# Shaping a nanobody against ArpU

The target is ArpU, a putative autolysin regulatory protein. Its binding site combines a largely hydrophobic helical surface, charged edges and a neighbouring loop.

Target sequence: MQLLREVDFKQTRCNARDVLKNFRRLERMAGRSLIDIKSPIITDMPKAPKHGNKAEDAIIQMMDIEAERDAILAALMALSLISRQILYYSFCVPDSFSNYRISREVGYSERSIQRMKSEALIEFAEAYKHGRIIAYK

Starting nanobody: QVQLVESGGGLVRTGGSLRLSCAASGSSSKFPAFKWYRQAPGLQREWIATIDSDGKTQYASSVEGRFTGSRENEETVYLYLNNLEPEDTAVYYCEVLDFETMKFYWGQGTQVTVSS

The predicted pose of the binder on its target:
């Protein structure tokens, strides 16, 4: 029987923050990738012989970006409504909300927001891709 | 279930102006942001503006300085289109993320046509 591994909560929270912050980038890339795919193709350019799957590669990358965005949203759905709001406002919006602004949005003190955020990050890590980002000591 | 209705589109001449509106209903006011997209014929959707819960705005470079977003309330936003060009011809959509479902919702769109 394998020994039970102790969770590294500090590192797990760091991993969760990194994943959540990635949502901003995924949103930007989705918009850029769509625009790039629709850019006019210059017909007088040399053909790319054995690599004529650039459009296919762009479509696959878009599917991966959308799948990762949806994975983040699915993990957030596993949390309480308040916890979703706290994590989304803290990490997923382009200009992260301060704890003061979050406290006004959700109706809890800044101290409560900080504690709830810390707890919600662990819950997010547990829900995200079946615990893939949980760190162990 | 969230329903979005865009309106205010129409036909204008180059240099003209329009005001688009987007109204959300069905779910409560748990929308972190309203986003505006447009889709010209044969092209993919292009993000053009975001209006957050405080009414702060961000714009794509293609429309910055010409388009202005504002938030009337928790469920209604506007997009003011100024100095319109033929390249702005598209169907304009708004989008929200609903915190209760964690899903994106889109309206039917409103047509903007800019003539020479």
């Amino acid at each position: 029987m394998q020994l039970l591994r102790e969770v590294d909560f500090k590192q797990t929270r760091c991993n969760a923050r990194d994943v959540l912050k990635n949502f901003r980038r995924l949103e930007r890339m989705a918009g850029r990738s769509l625009i790039d795919i629709k850019s006019p193709i210059i017909t007088d350019m040399p053909k790319a012989p054995k690599h004529g799957n650039k459009a296919e590669d762009a479509i696959i990358q878009m599917m991966d970006i959308e799948a990762e965005r949806d994975a983040i949203l699915a993990a957030l759905m596993a949390l309480s409504l308040i916890s979703r709001q706290i994590l989304y406002y803290s990490f997923c919006v382009p200009d992260s909300f301060s704890n003061y602004r979050i406290s006004r949005e959700v109706g809890y003190s800044e101290r409560s927001i900080q504690r709830m955020k810390s707890e919600a990050l662990i819950e997010f890590a547990e829900a995200y891709k079946h615990g893939r980002i949980i760190a162990y000591k | 279930q969230v329903q979005l209705v865009e309106s205010g589109g129409g036909l204008v001449r180059t240099g003209g102006s329009l005001r688009l509106s987007c109204a959300a209903s069905g779910s409560s006011s748990k929308f972190p942001a309203f986003k505006w997209y447009r889709q010209a014929p044969g092209l993919q959707r292009e993000w053009i503006a975001t209006i957050d819960s405080d009414g702060k705005t961000q714009y794509a470079s293609s429309v910055e300085g010409r388009f202005t977003g504002s938030r009337e309330n928790e469920e209604t936003v506007y997009l003011y289109l100024n100095n319109l060009e033929p390249e702005d011809t598209a169907v304009y959509y708004c989008e929200v993320l609903d915190f209760e479902t964690m899903k994106f919702y889109w309206g039917q769109g409103t047509q903007v046509t800019v003539s020479s």

Every structure and binding effect here is inferred by computation rather than observed in an experiment. Residues are numbered sequentially along each chain, not by an antibody scheme.

Initially, the nanobody's CDR3 loop covers target L73, L76, M77 and Y88. CDR1 reaches target E27 and Y88, while CDR2 meets target R101 and E105. Each variant mutates the running best nanobody and is compared with it.

## CDR1 and CDR3 around the helices

Summary for A33→Y with F104→Y: a predicted improvement. In CDR1, alanine had no stable partner, whereas tyrosine reaches target Y88, V93 and P94. In CDR3, Y104 gives up target L73 but hydrogen-bonds to E27, which phenylalanine's side chain cannot do. Either mutation could explain the gain, and both are kept.

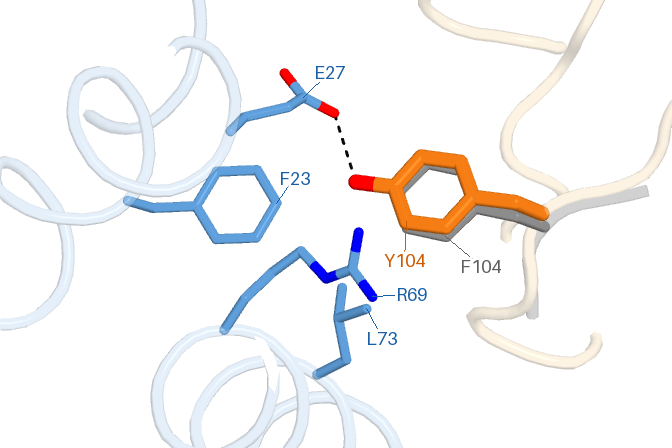
F104→Y beside target E27, R69 and L73, with the old side chain gray, the new one orange and target residues blue. The close-ups each come from a single predicted structure, whose polar contacts are dashed; a bond that most other predictions lack is treated as absent in the text.

Introduced into the running best, Y33→T with T101→V produces a large predicted loss in binding. No reliable pose emerges, and the pair is dropped. CDR3's T101 only grazed target M77, so losing the ring against target Y88, V93 and P94 is the likelier cause.

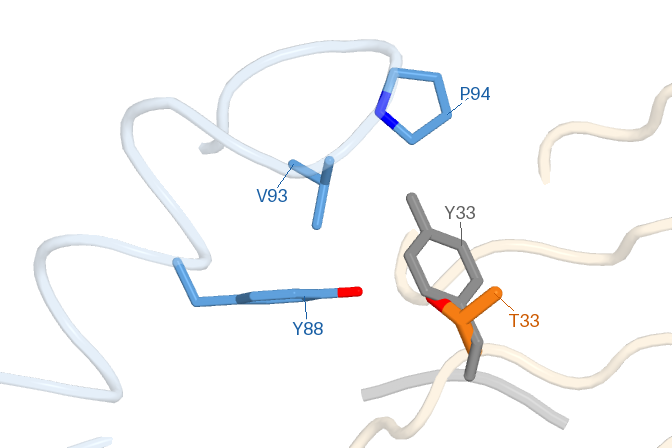
Y33→T beside target Y88, V93 and P94.

For the F99→L variant, binding is predicted to improve. This CDR3 residue keeps its backbone hydrogen bond to target R84 and still rests against Y88 and Y89, though it leaves Q85. Binder E100 gains contacts with target L81 and R84, suggesting that the smaller side chain lets the loop settle. Leucine carries forward.

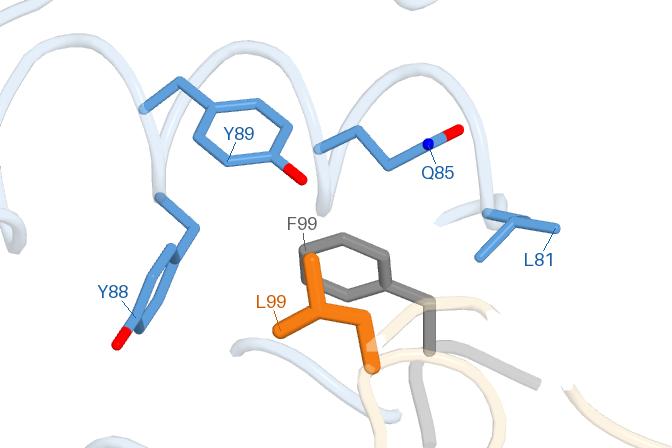
F99→L among target L81, Q85, Y88 and Y89.

## CDR2 and the helical face

Summary for K56→T with L99→V: a computed improvement. CDR2 loses K56's salt bridge to target D95, while the compact valine nestles against target R84, Q85 and Y88. The pose shifts, bringing binder P32 and Y33 against target V93 and separating binder D54 from target R101 and E105. The benefit may lie in this overall fit, and both mutations stay.

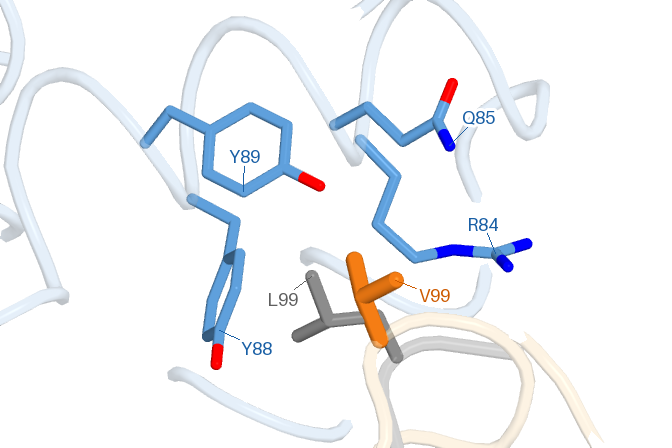
L99→V beside target R84, Q85, Y88 and Y89.

Adding S53→N and V99→F produces a large predicted loss, with no dependable pose, so neither is kept. CDR2's S53 had hydrogen-bonded to target D95 and R101. Asparagine may disrupt that geometry, or phenylalanine, accommodated at the start, may no longer fit the shifted interface.

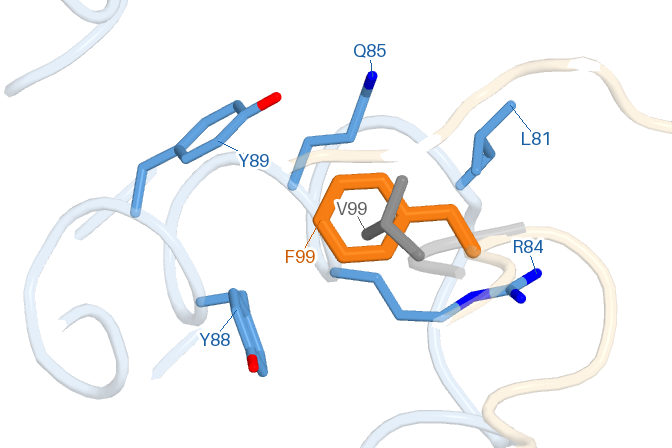
V99→F among target L81, R84, Q85, Y88 and Y89.

For T50→D with T101→S, modelled binding deteriorates. Both positions only skim the target before and after, but binder K35 loses its salt bridge to target E27, and binder Y33 leaves target V93. The new CDR2 charge may disturb the interface indirectly. The pair is discarded.

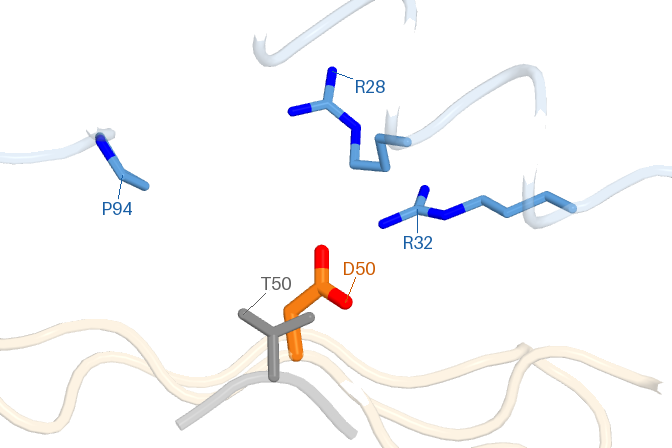
T50→D near target R28, R32 and P94.

## The charged edges

Summary for K35→V with Y104→I: a major predicted setback, and neither is retained. There is no trustworthy pose to inspect. However, CDR1's K35 had formed a salt bridge with target E27, and binder Y104 a hydrogen bond to the same residue. Purely hydrocarbon side chains can supply neither.

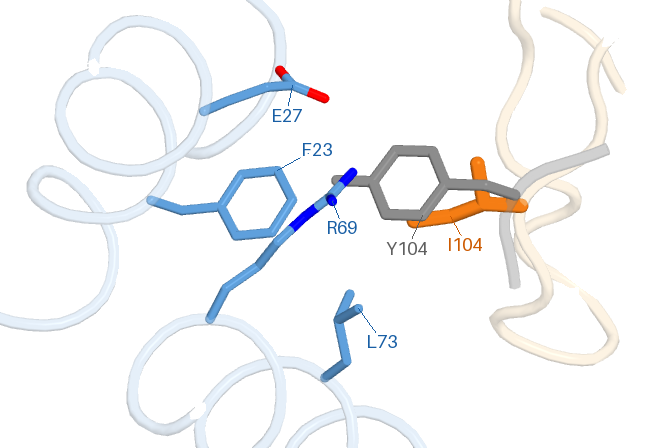
Y104→I beside target F23, E27, R69 and L73.

Introduced together, S29→F and D54→F produce a predicted gain. CDR1's position 29, previously without a lasting contact, now lies against target L81 and Q85. In CDR2, an aspartate close to the similarly charged target D95 becomes a ring resting on D95 and R101. Added burial and relief of repulsion may both help, and both mutations join the running best.

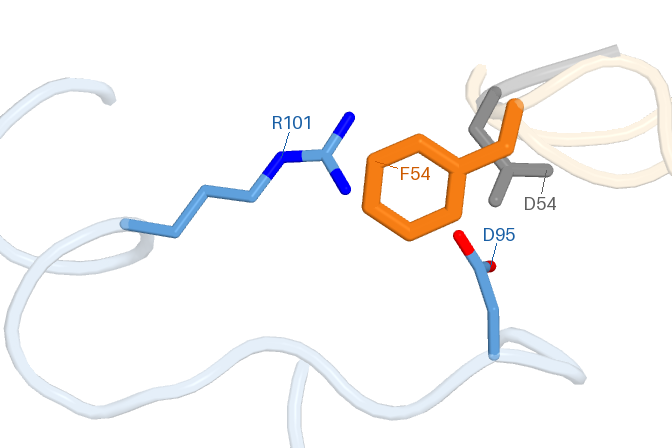
D54→F beside target D95 and R101.

## Around the target loop and its adjoining helix

For P32→F with T101→F, predicted binding deteriorates sharply. CDR1's position 32 trades target Y88 and V93 for Y89, F97 and E105, while binder S53 loses its hydrogen bonds to target D95 and R101. Position 101 still only brushes target M77, so the bulk replacing proline seems the likelier problem. Neither mutation stays.

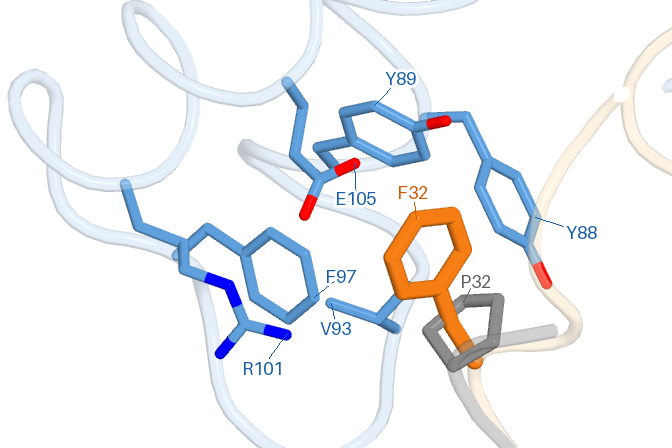
P32→F among target Y88, Y89, V93, F97 and E105.

Summary for F54→D with E100→N: a computed setback. Aspartate restores the negative charge near target D95, and CDR3's position 100 loses its backbone hydrogen bond to target R84. Either could contribute, and the running best stands.

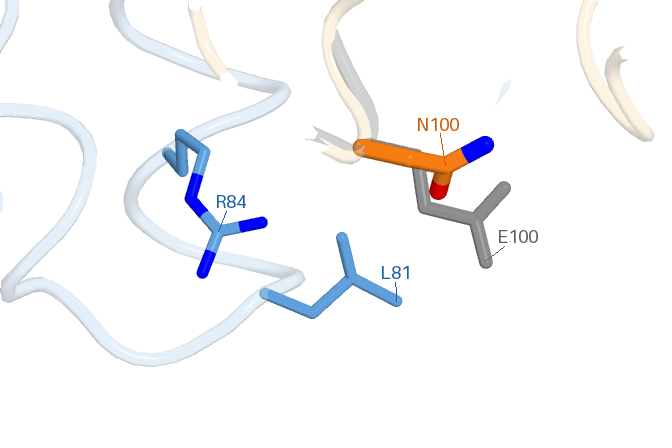
E100→N near target L81 and R84.

Introducing P32→N with D52→S produces a large modelled loss, so both are dropped. Proline had touched target Y88 and V93, and CDR2's D52 had lain against target D95. Neither replacement finds a steady partner, and binder F29 also leaves target L81. Any relief of charge repulsion appears outweighed by lost packing.

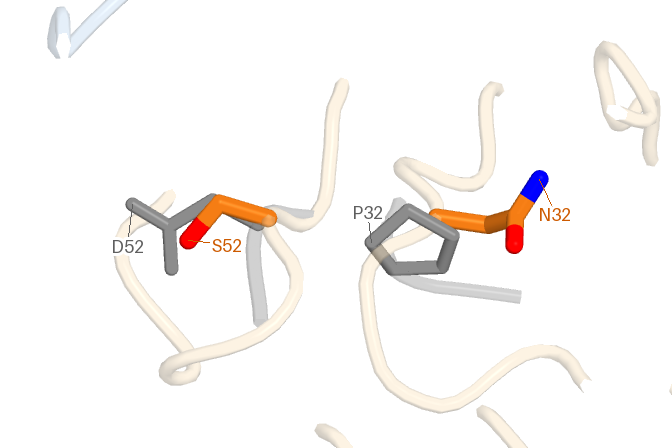
P32→N and D52→S, with the old binder laid onto the new pose and no target residue close enough to draw.

For F54→L with V99→N, binding is expected to stay about the same. Leucine only grazes target D95 and R101. Asparagine keeps the backbone hydrogen bond to target R84 and contact with Y88, although binder E100 loses its own bond to that arginine. Avoiding negative charge at 54 may therefore matter more than having a ring. The running best keeps F54 and V99.

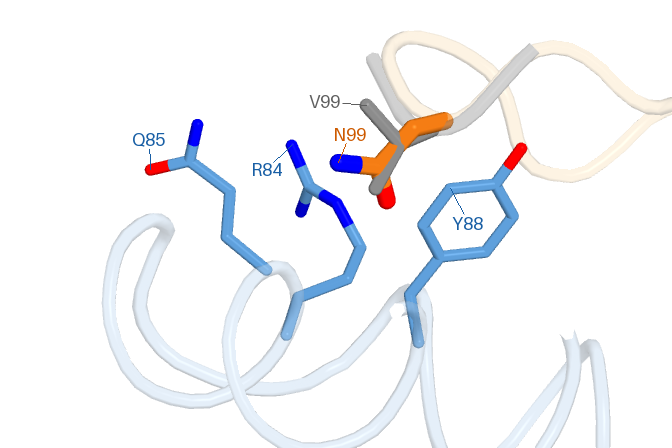
V99→N beside target R84, Q85 and Y88.

Summary for Y33→L: a large predicted setback, this time traceable to a single mutation. Leucine still touches target V93 and P94 but loses tyrosine's packing and hydrogen bond with target E27. Binder S53 also loses its bond to target D95. Hydrophobicity alone seems insufficient where tyrosine spans helix and loop, so Y33 stays.

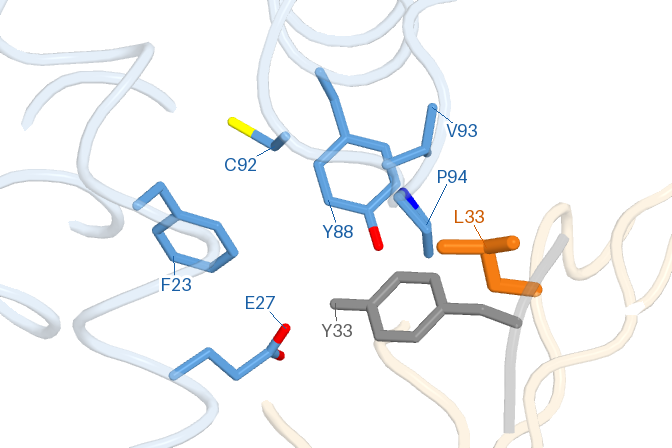
Y33→L among target E27, Y88, V93 and P94.

Introduced into the running best, Y33→G with Q58→H produces a steep predicted loss and is set aside. No convincing pose is found. CDR2's Q58 scarcely reached target R28, whereas glycine removes the whole side chain linking target E27, V93 and P94, which probably matters more.

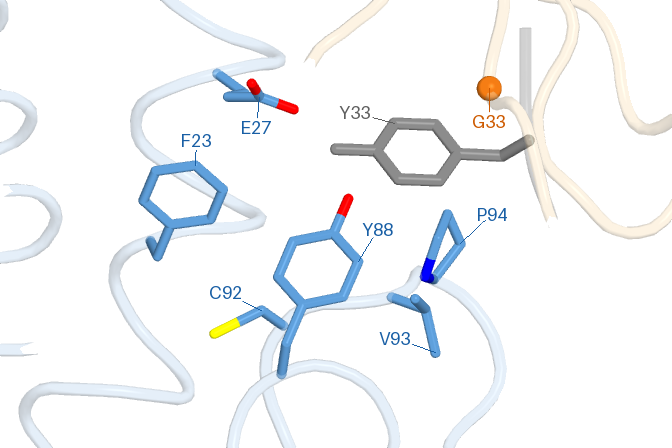
Y33→G among target E27, Y88, V93 and P94.

## The hydrophobic patch under CDR3

For P32→F with L97→V, computed binding deteriorates greatly, leaving the pose uncertain. Binder L97 had contacted target F23, L73 and Y88, and valine may be too short to do so. But P32→F also appeared in an earlier poor variant, so valine cannot be singled out. Neither is adopted.

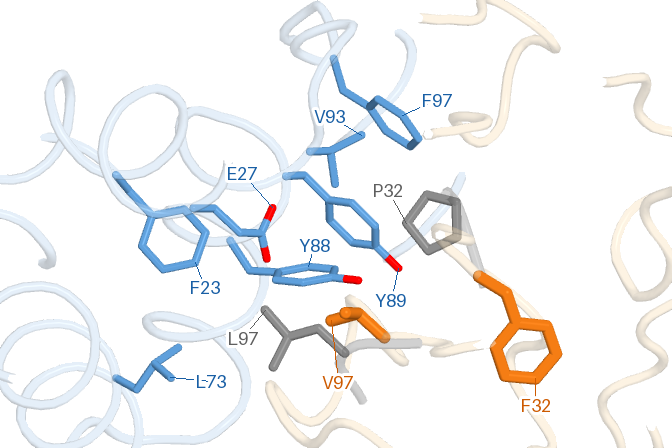
L97→V and P32→F laid onto the earlier design's pose, near target F23, L73, Y88 and V93.

Summary for T101→W with M102→S: a severe predicted setback, with no credible pose. Binder M102 had stretched across target L76, M77 and R84. Small, polar serine would probably leave that patch uncovered, while tryptophan may crowd the loop. Both are rejected.

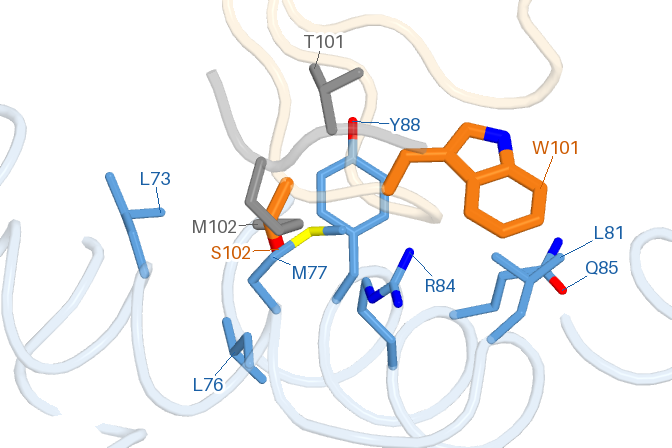
M102→S and T101→W laid onto the earlier design's pose, near target L73, L76, M77 and R84.

## What ArpU wants from a binder

The overall best design carries S29→F, A33→Y, D54→F, K56→T, F99→V and F104→Y, and is predicted to bind far better than the start.

Final sequence: QVQLVESGGGLVRTGGSLRLSCAASGSSFKFPYFKWYRQAPGLQREWIATIDSFGTTQYASSVEGRFTGSRENEETVYLYLNNLEPEDTAVYYCEVLDVETMKYYWGQGTQVTVSS

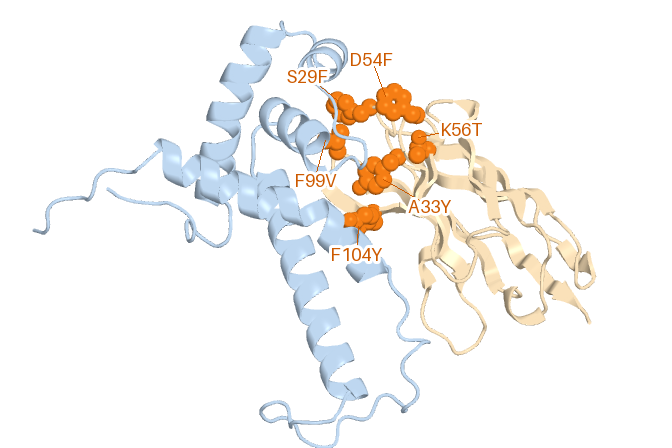
The final complex, with the target pale blue, the binder pale orange and side chains that differ from the start as orange spheres.

The predictions favor surrounding target E27 with polar partners: binder Y33, K35 and Y104. The evidence is cleanest for Y33, which both hydrogen-bonds and covers the target loop. Along the helices, they favor hydrophobic side chains at binder 29, 97 and 102, with proline at 32, though these were only tested in pairs. Position 99 appears to suit something smaller than phenylalanine, with its backbone bonded to target R84.

Near target D95 and R101, the models favor a small hydrogen-bonding residue at binder 53 and an uncharged, hydrophobic one at 54. They argue against negative charge at binder 50 or 54, bulk at 32, and any mutation that strips target E27 of its partners.